A glutamate on a surface loop of the target, an enoyl-CoA hydratase from Bacillaceae, offers a binder both its backbone and its negative charge. Our binder is an antibody Fv with a heavy chain (HC) and a light chain (LC), each numbered sequentially rather than by an antibody convention. All structures here are models, so every effect on binding is a prediction, not a measurement.

Target: MLTKKAKIGRKLEDISIGEKLIVTEHIDEKHIYLYLALTGDTNPLYTQYNYASQTKYNKPIVPSFIISGLISAAVTKHLPGPGSHVIKKELQFDQHIYHNETISIHFEIVDIHSELNEVTINVSVLNKTQTEIANGKLVVIPPTVNQSNALLYENF

Starting design: VH: EVKLEESGGGLVQAGGSMKLSCVASGFTLEFYVINWVRQSPEKGLEWVAEIDHADDDGATHYAESVKGRFSISRDDSRSTVYLQMNNLRAEDTGIYYCTRYFQIRGTAKDYWGQGTSVTVSS VL: DIVLTQSPASLAVSPGQRATISCRPSESDLPIPPESWNWFQQKPGQPPKLLIYAASKLNSGVPARFTGSGSGTDFSLNIHPMEEDDIAMYFCQQITEDYRTFGGGTKLEIK

Backbone model:
Amino acid sequence: MLTKKAKIGRKLEDISIGEKLIVTEHIDEKHIYLYLALTGDTNPLYTQYNYASQTKYNKPIVPSFIISGLISAAVTKHLPGPGSHVIKKELQFDQHIYHNETISIHFEIVDIHSELNEVTINVSVLNKTQTEIANGKLVVIPPTVNQSNALLYENF
Amino acid sequence: EVKLEESGGGLVQAGGSMKLSCVASGFTLEFYVINWVRQSPEKGLEWVAEIDHADDDGATHYAESVKGRFSISRDDSRSTVYLQMNNLRAEDTGIYYCTRYFQIRGTAKDYWGQGTSVTVSS
Amino acid sequence: DIVLTQSPASLAVSPGQRATISCRPSESDLPIPPESWNWFQQKPGQPPKLLIYAASKLNSGVPARFTGSGSGTDFSLNIHPMEEDDIAMYFCQQITEDYRTFGGGTKLEIK
């Protein structure tokens, strides 16, 4: 059975410089497991206490790829939203985070390139103590298909 | 310019209630974590409560000394954070500050208001 | 709750000499990471001002005569050389998940 149509994100003309978005994500063991299953990356720093306890980190840390994925997903979910395409990411990871920690991801539209149909988005990732653990920029192509012309299924 | 301005303090009888306000200007309040910190001559600085940014389900945190008596809230349309204080005790007497702290790009940003005075008489 | 024991409660130092303030968590079973540790200065009639963050990093505009150090369970603030402008109250602070606490404060005076 087909479901009602889903929302298409915002087109370039509906986006303004200075717009902000914040997304809160809790990173748990399911994220770690799915990362390992996806990539085959069994790096003991990410998964094994006996290895990590011998490092300056003291216990297993979250792979930066998971943070990078959550950043991209927030953009395609919320700003510009569904139908968006992330074509460039430049990220710097200055601090680690541990399993079962919560982060807040802060986005700001900083540039709009009308001829290319691109927006540039600054990103900053903070931990619970309000310390930035990652930062960078994304270049995103907003959706171009009108809401009325898109037939989408919410339950896919 | 970032600015935090507290108000609503004054004299209150023990067991009474009081609501403090913190008006924010120069930044969009909904994107920031806000804390209340109080100060007395006897105890110095004491953290009271924290409210997370608006998108975090209104998460709040309290010092053990005020749990169950104090409630922090926000009204982002008015750029204001509130501290509702109930069942006040003499030990709650002090100057109450609204603060914002974060660290980005290895640089800390720390903002305090001038404070509002609360006196709890018995 | 983590209680921070700050010592001494009061300190008088001659100009040009060294002032040292220490701060320790009362429950030291879990080390406090340096990134969670701050120092504040408060002059009379003013709100507190961030002096040192992340245990050892100077906040903007803070003179190099201030030095923060320590890790885990023992943190210190050092002022050398002591100047009259440094007369103030000093507070240590820790920030961990769900907890923020301050030390009891140190009144620093000129001898």

The glutamate is target E132. HC CDR-H3 runs alongside it and target Q130, CDR-H1 and CDR-H2 cover the strands around target I22, and LC CDR-L3 reaches target K128 and T129. Each mutant is compared with the template, meaning the best design so far.

We begin with HC Q103V+R105K. HC Q103 makes backbone-to-backbone hydrogen bonds with target Q130 and E132 and rests against T131. HC R105 forms a salt bridge and a backbone hydrogen bond with target E132 and touches N135. The predicted effect is negative. No reliable binding mode emerges, and either swap could be responsible.

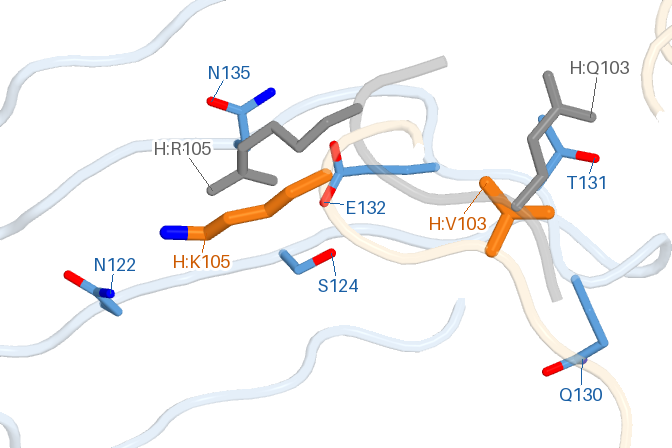
HC Q103V+R105K near target Q130, T131, E132 and N135, with old side chains gray, new ones orange and target residues blue. The close-ups each come from a single predicted structure, whose polar contacts are dashed; the text follows the consensus of the predictions, so the two can differ.

HC I104L+R105H changes the same arginine along with an isoleucine that leans on target E132. This mutant is inferior by the score, and its placement is uncertain. Histidine is shorter than arginine and mostly neutral, so it may give up the salt bridge, though the leucine could also contribute.

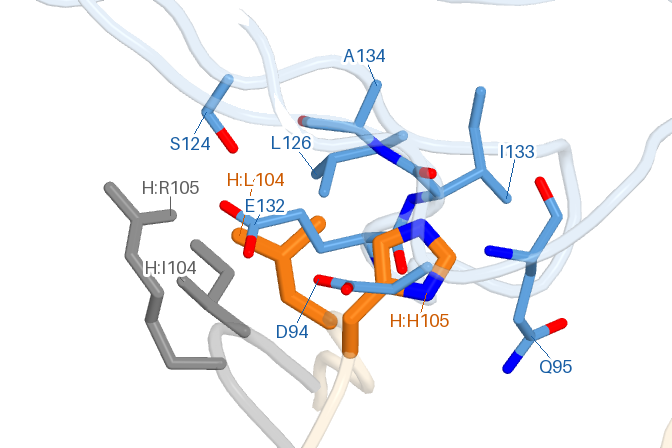
HC I104L+R105H, overlaid on the template's pose, near target S124, L126 and E132.

HC Q103V alone replaces the glutamine lying along target Q130, T131 and E132. The calculation disfavors it and yields no dependable complex. Valine can make the same backbone hydrogen bonds, so the old contacts do not explain the loss in this setting.

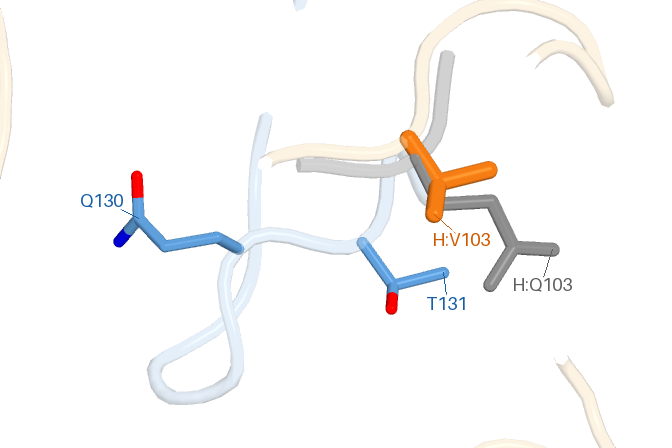
HC Q103V beside target Q130 and T131.

HC Q103R puts a long, positive side chain at that position against target T131. It is predicted to bind more weakly, again without a trustworthy pose. The added length or charge may be awkward where the two backbones meet.

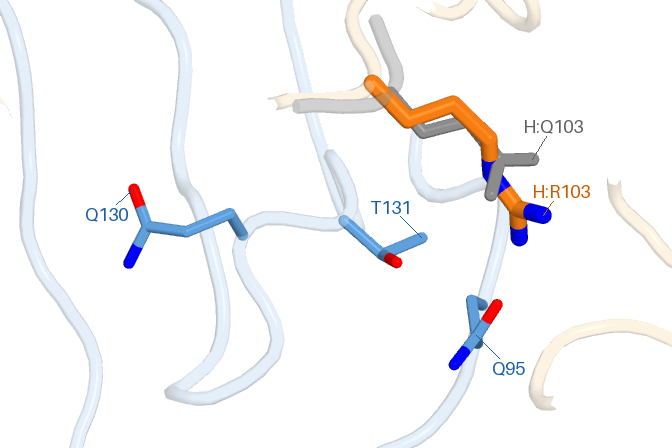
HC Q103R with target Q95, Q130 and T131.

Next comes HC F31Q + LC I95Q. HC F31 lies across target K20, L21 and I22, while LC I95 contacts target T129. The pair has a negative predicted effect, and the model cannot place the antibody with confidence. Both swaps turn a hydrophobic contact polar, a plausible cost that we cannot divide between them.

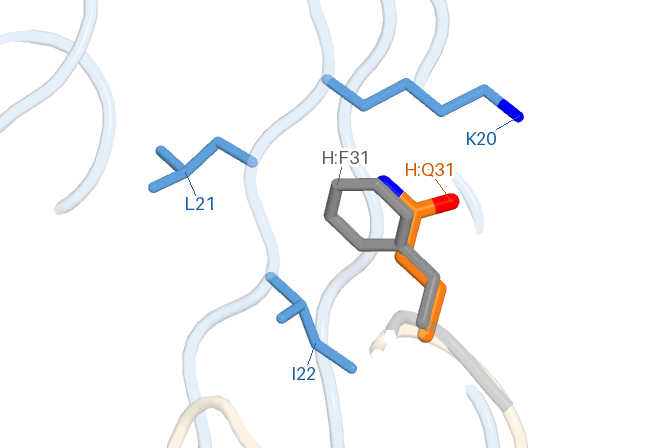
HC F31Q, superimposed on the template's pose, beside target K20, L21 and I22.

HC F31Y+H53I alters both rings that meet target I22, of which HC H53 also touches target S104. By the score, the mutant is inferior. Its docking is unreliable, so we can only infer that the added hydroxyl, the branched replacement for histidine, or both fit these strands poorly.

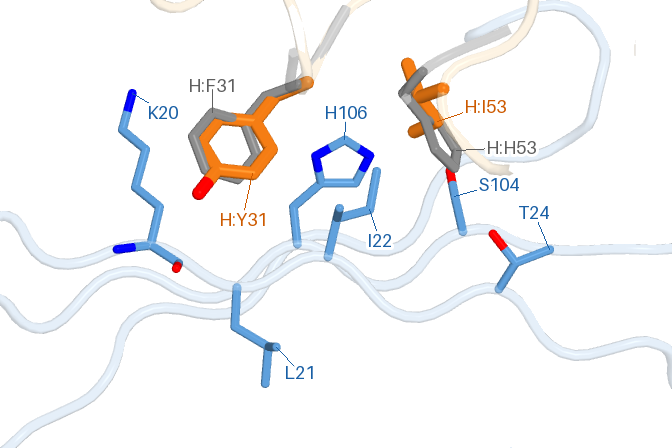
HC F31Y+H53I, placed on the template's pose, near target K20, I22 and S104.

LC I95H exchanges the isoleucine on target T129 for an imidazole ring. Weaker binding is predicted, with no settled pose. Like glutamine, histidine is polar, which suggests that the threonine's methyl group prefers an aliphatic neighbor.

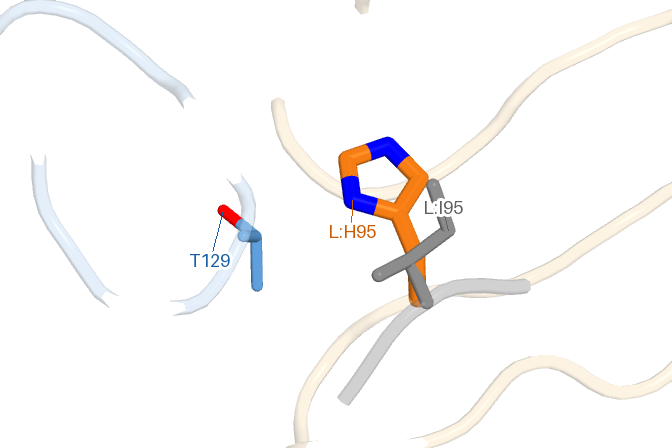
LC I95H, overlaid on the template's pose, next to target T129.

LC L30I+I95L revisits the contact with target T129 and also changes a CDR-L1 leucine that has no steady contact. The calculation favors this mutant, and it becomes the template. LC L95 still meets target T129, while LC I30 has no stable partner. Leucine may fit the threonine better while staying hydrophobic, but an indirect effect of LC I30 is also possible.

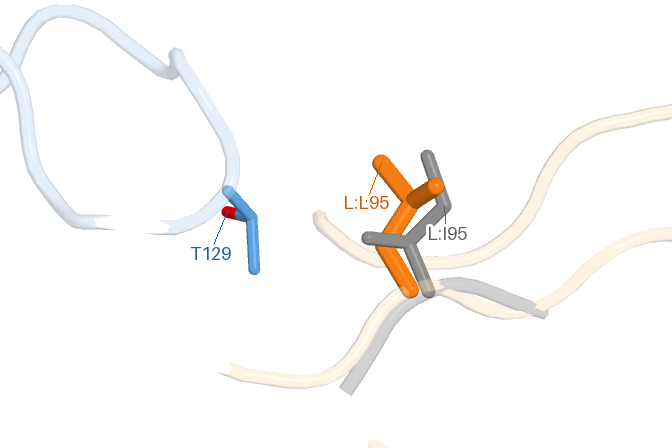
LC I95L next to target T129.

HC R105P + LC T96S replaces the arginine on target E132 and N135, plus a threonine that only grazes target T129. The predicted effect is strongly negative, and no credible complex remains. Proline has neither a positive charge nor a backbone NH and restricts the loop's shape. That makes it the likelier cause, although the swaps are not separated.

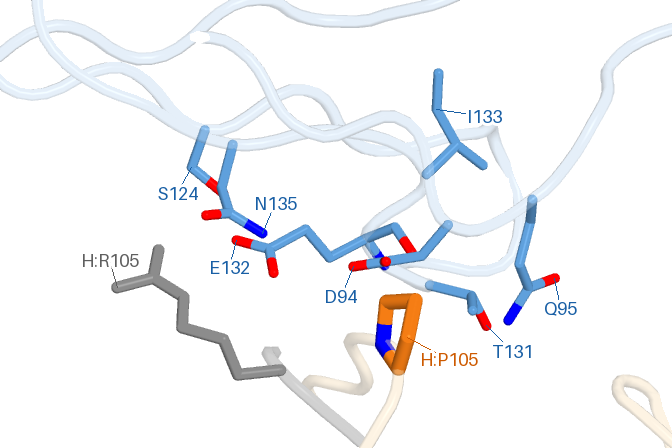
HC R105P, superimposed on the template's pose, near target T131, E132 and N135.

HC R105K, by itself, changes the side chain that pairs with target E132 and reaches N135. It is predicted to bind much more weakly, and its pose is uncertain. Since lysine keeps the charge, charge alone appears insufficient. Arginine's longer reach and flat guanidinium group, with its several hydrogen-bond donors, probably matter.

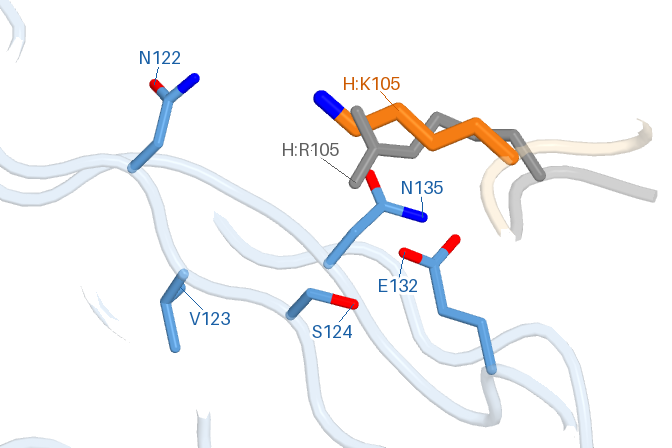
HC R105K near target S124, E132 and N135.

In HC D57H+Q103E, the aspartate has no lasting contact, while the glutamine pairs its backbone with target Q130 and E132. This mutant is far inferior by the score and lacks a dependable pose. A new negative charge near target E132 could be repulsive, though we cannot rule out the histidine.

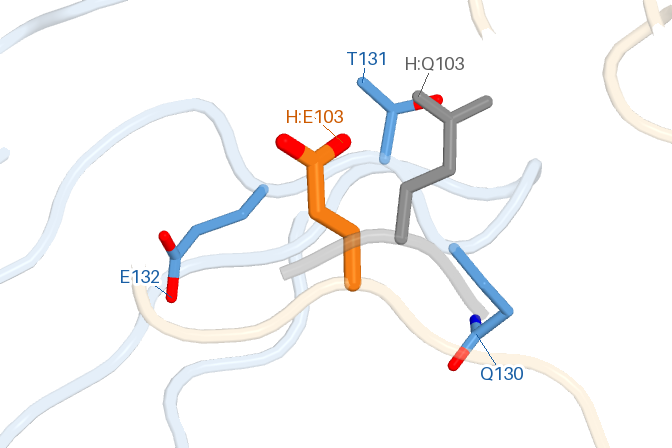
HC Q103E beside target Q130, T131 and E132.

HC D52Y+D55N removes two acids from CDR-H2. In the template, HC D52 forms a salt bridge with target K128, and HC D55 touches target I22 and hydrogen-bonds to T24. The predicted effect is about neutral, so the template stays. HC Y52 lies against target K128 and hydrogen-bonds to its backbone, while HC N55 keeps the I22 contact and bonds to that residue's backbone. The new interactions seem roughly to repay those lost.

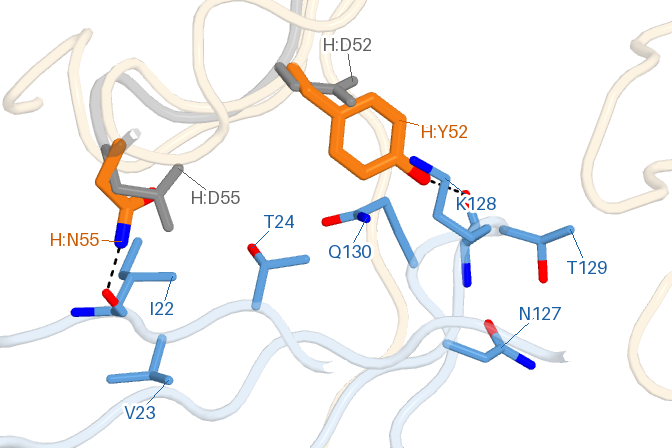
HC D52Y+D55N with target I22, T24 and K128.

Now take HC F102Q+Q103V. HC F102 rests on target Q130, and HC Q103 holds the adjacent backbone pairing and touches target T131. Much tighter binding is predicted, and this mutant is the new template. HC Q102 contacts target L126 as well as Q130, while HC V103 keeps the backbone hydrogen bonds and the T131 contact.

Recall that HC Q103V alone is disfavored in the starting design. Perhaps the slimmer, flexible glutamine at HC 102 lets the loop settle, so that valine's preference for an extended backbone becomes useful. However, HC F102Q is never tested alone, and the LC now differs too, so the gain belongs to the pair in this background.

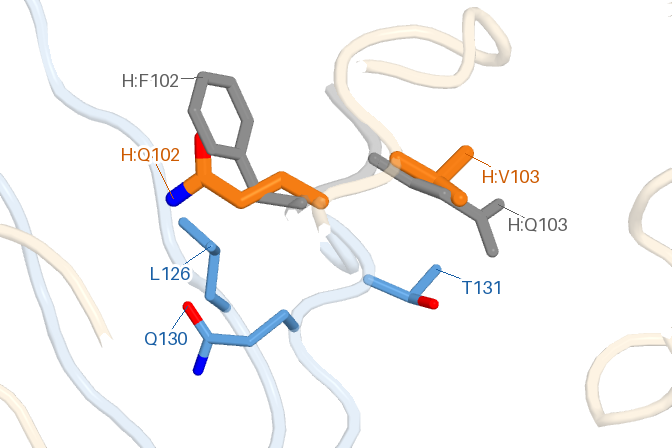
HC F102Q+Q103V with target L126, Q130 and T131.

HC I104S + LC R100Y changes an isoleucine that now contacts target L126 and E132, and an arginine that brushes target K128 and T129. The calculation strongly disfavors the combination and finds no reliable pose. Serine would leave the target's leucine less covered, and tyrosine may crowd the neighboring loop. Either could account for the loss.

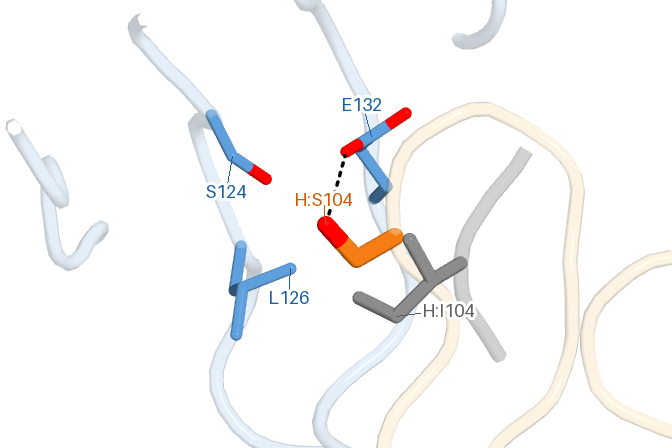
HC I104S near target S124, L126 and E132.

LC S36P replaces a CDR-L1 serine that makes no consistent contact with the target. Its predicted effect is positive, and we carry it forward. LC P36 sits against target T129, and a close approach between two acids, LC E97 and target E101, disappears. The proline ring probably adds nonpolar contact and may stiffen the loop, while reduced repulsion could also help.

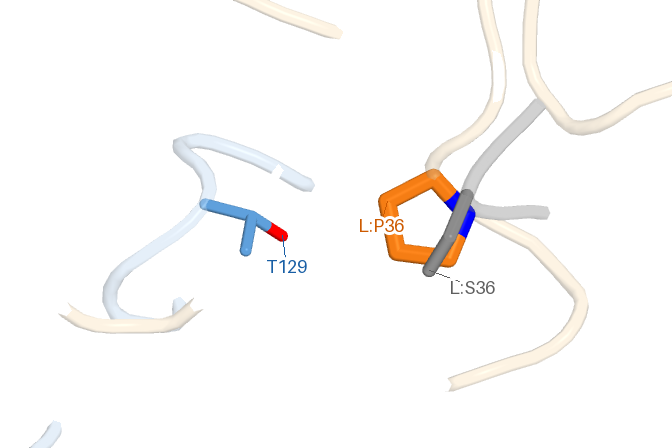
LC S36P next to target T129.

LC E97D shortens the acid that lies against target K128. The score is essentially unchanged, and the template keeps its glutamate. LC D97 still touches the lysine, suggesting that either length serves.

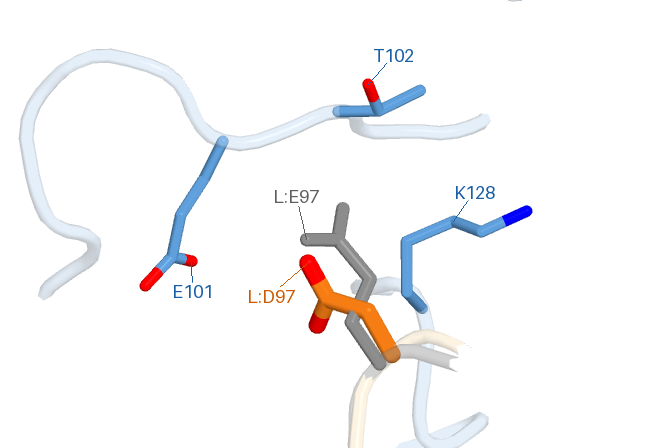
LC E97D with target E101, T102 and K128.

The best design overall carries HC F102Q+Q103V and LC L30I+S36P+I95L. It is predicted to bind much more tightly than the starting design, and its interface is modeled with confidence.

Final design: VH: EVKLEESGGGLVQAGGSMKLSCVASGFTLEFYVINWVRQSPEKGLEWVAEIDHADDDGATHYAESVKGRFSISRDDSRSTVYLQMNNLRAEDTGIYYCTRYQVIRGTAKDYWGQGTSVTVSS VL: DIVLTQSPASLAVSPGQRATISCRPSESDIPIPPEPWNWFQQKPGQPPKLLIYAASKLNSGVPARFTGSGSGTDFSLNIHPMEEDDIAMYFCQQLTEDYRTFGGGTKLEIK

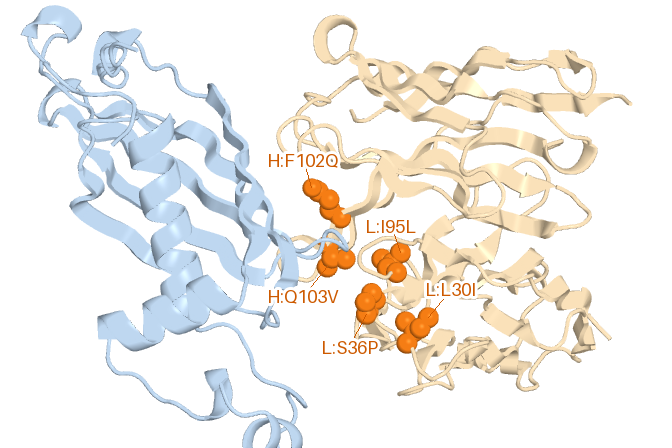
The final complex, with the target pale blue, the binder pale orange and side chains that differ from the start shown as orange spheres.

What does this target want? The predictions favor a CDR-H3 that pairs its backbone with target Q130 and E132 and presents arginine at HC 105 to the glutamate. Glutamine at HC 102 with valine at HC 103 is the preferred combination, followed by isoleucine at HC 104 against target L126. Around target T129, the models favor nonpolar side chains, namely proline at LC 36 and leucine at LC 95, the latter tested only alongside LC I30. On the strands around target I22, they support keeping HC F31 and H53.

The surroundings of target K128 and T24 look more tolerant. The acids at HC 52 and 55 can give way together to tyrosine and asparagine, and either acid serves at LC 97. The predictions argue against replacing HC R105, even with lysine, against a charge at HC 103 or valine there without its accompanying swaps, and against polar residues at LC 95. They also counsel caution with small polar residues at HC 104 and with bringing an acid close to target E101.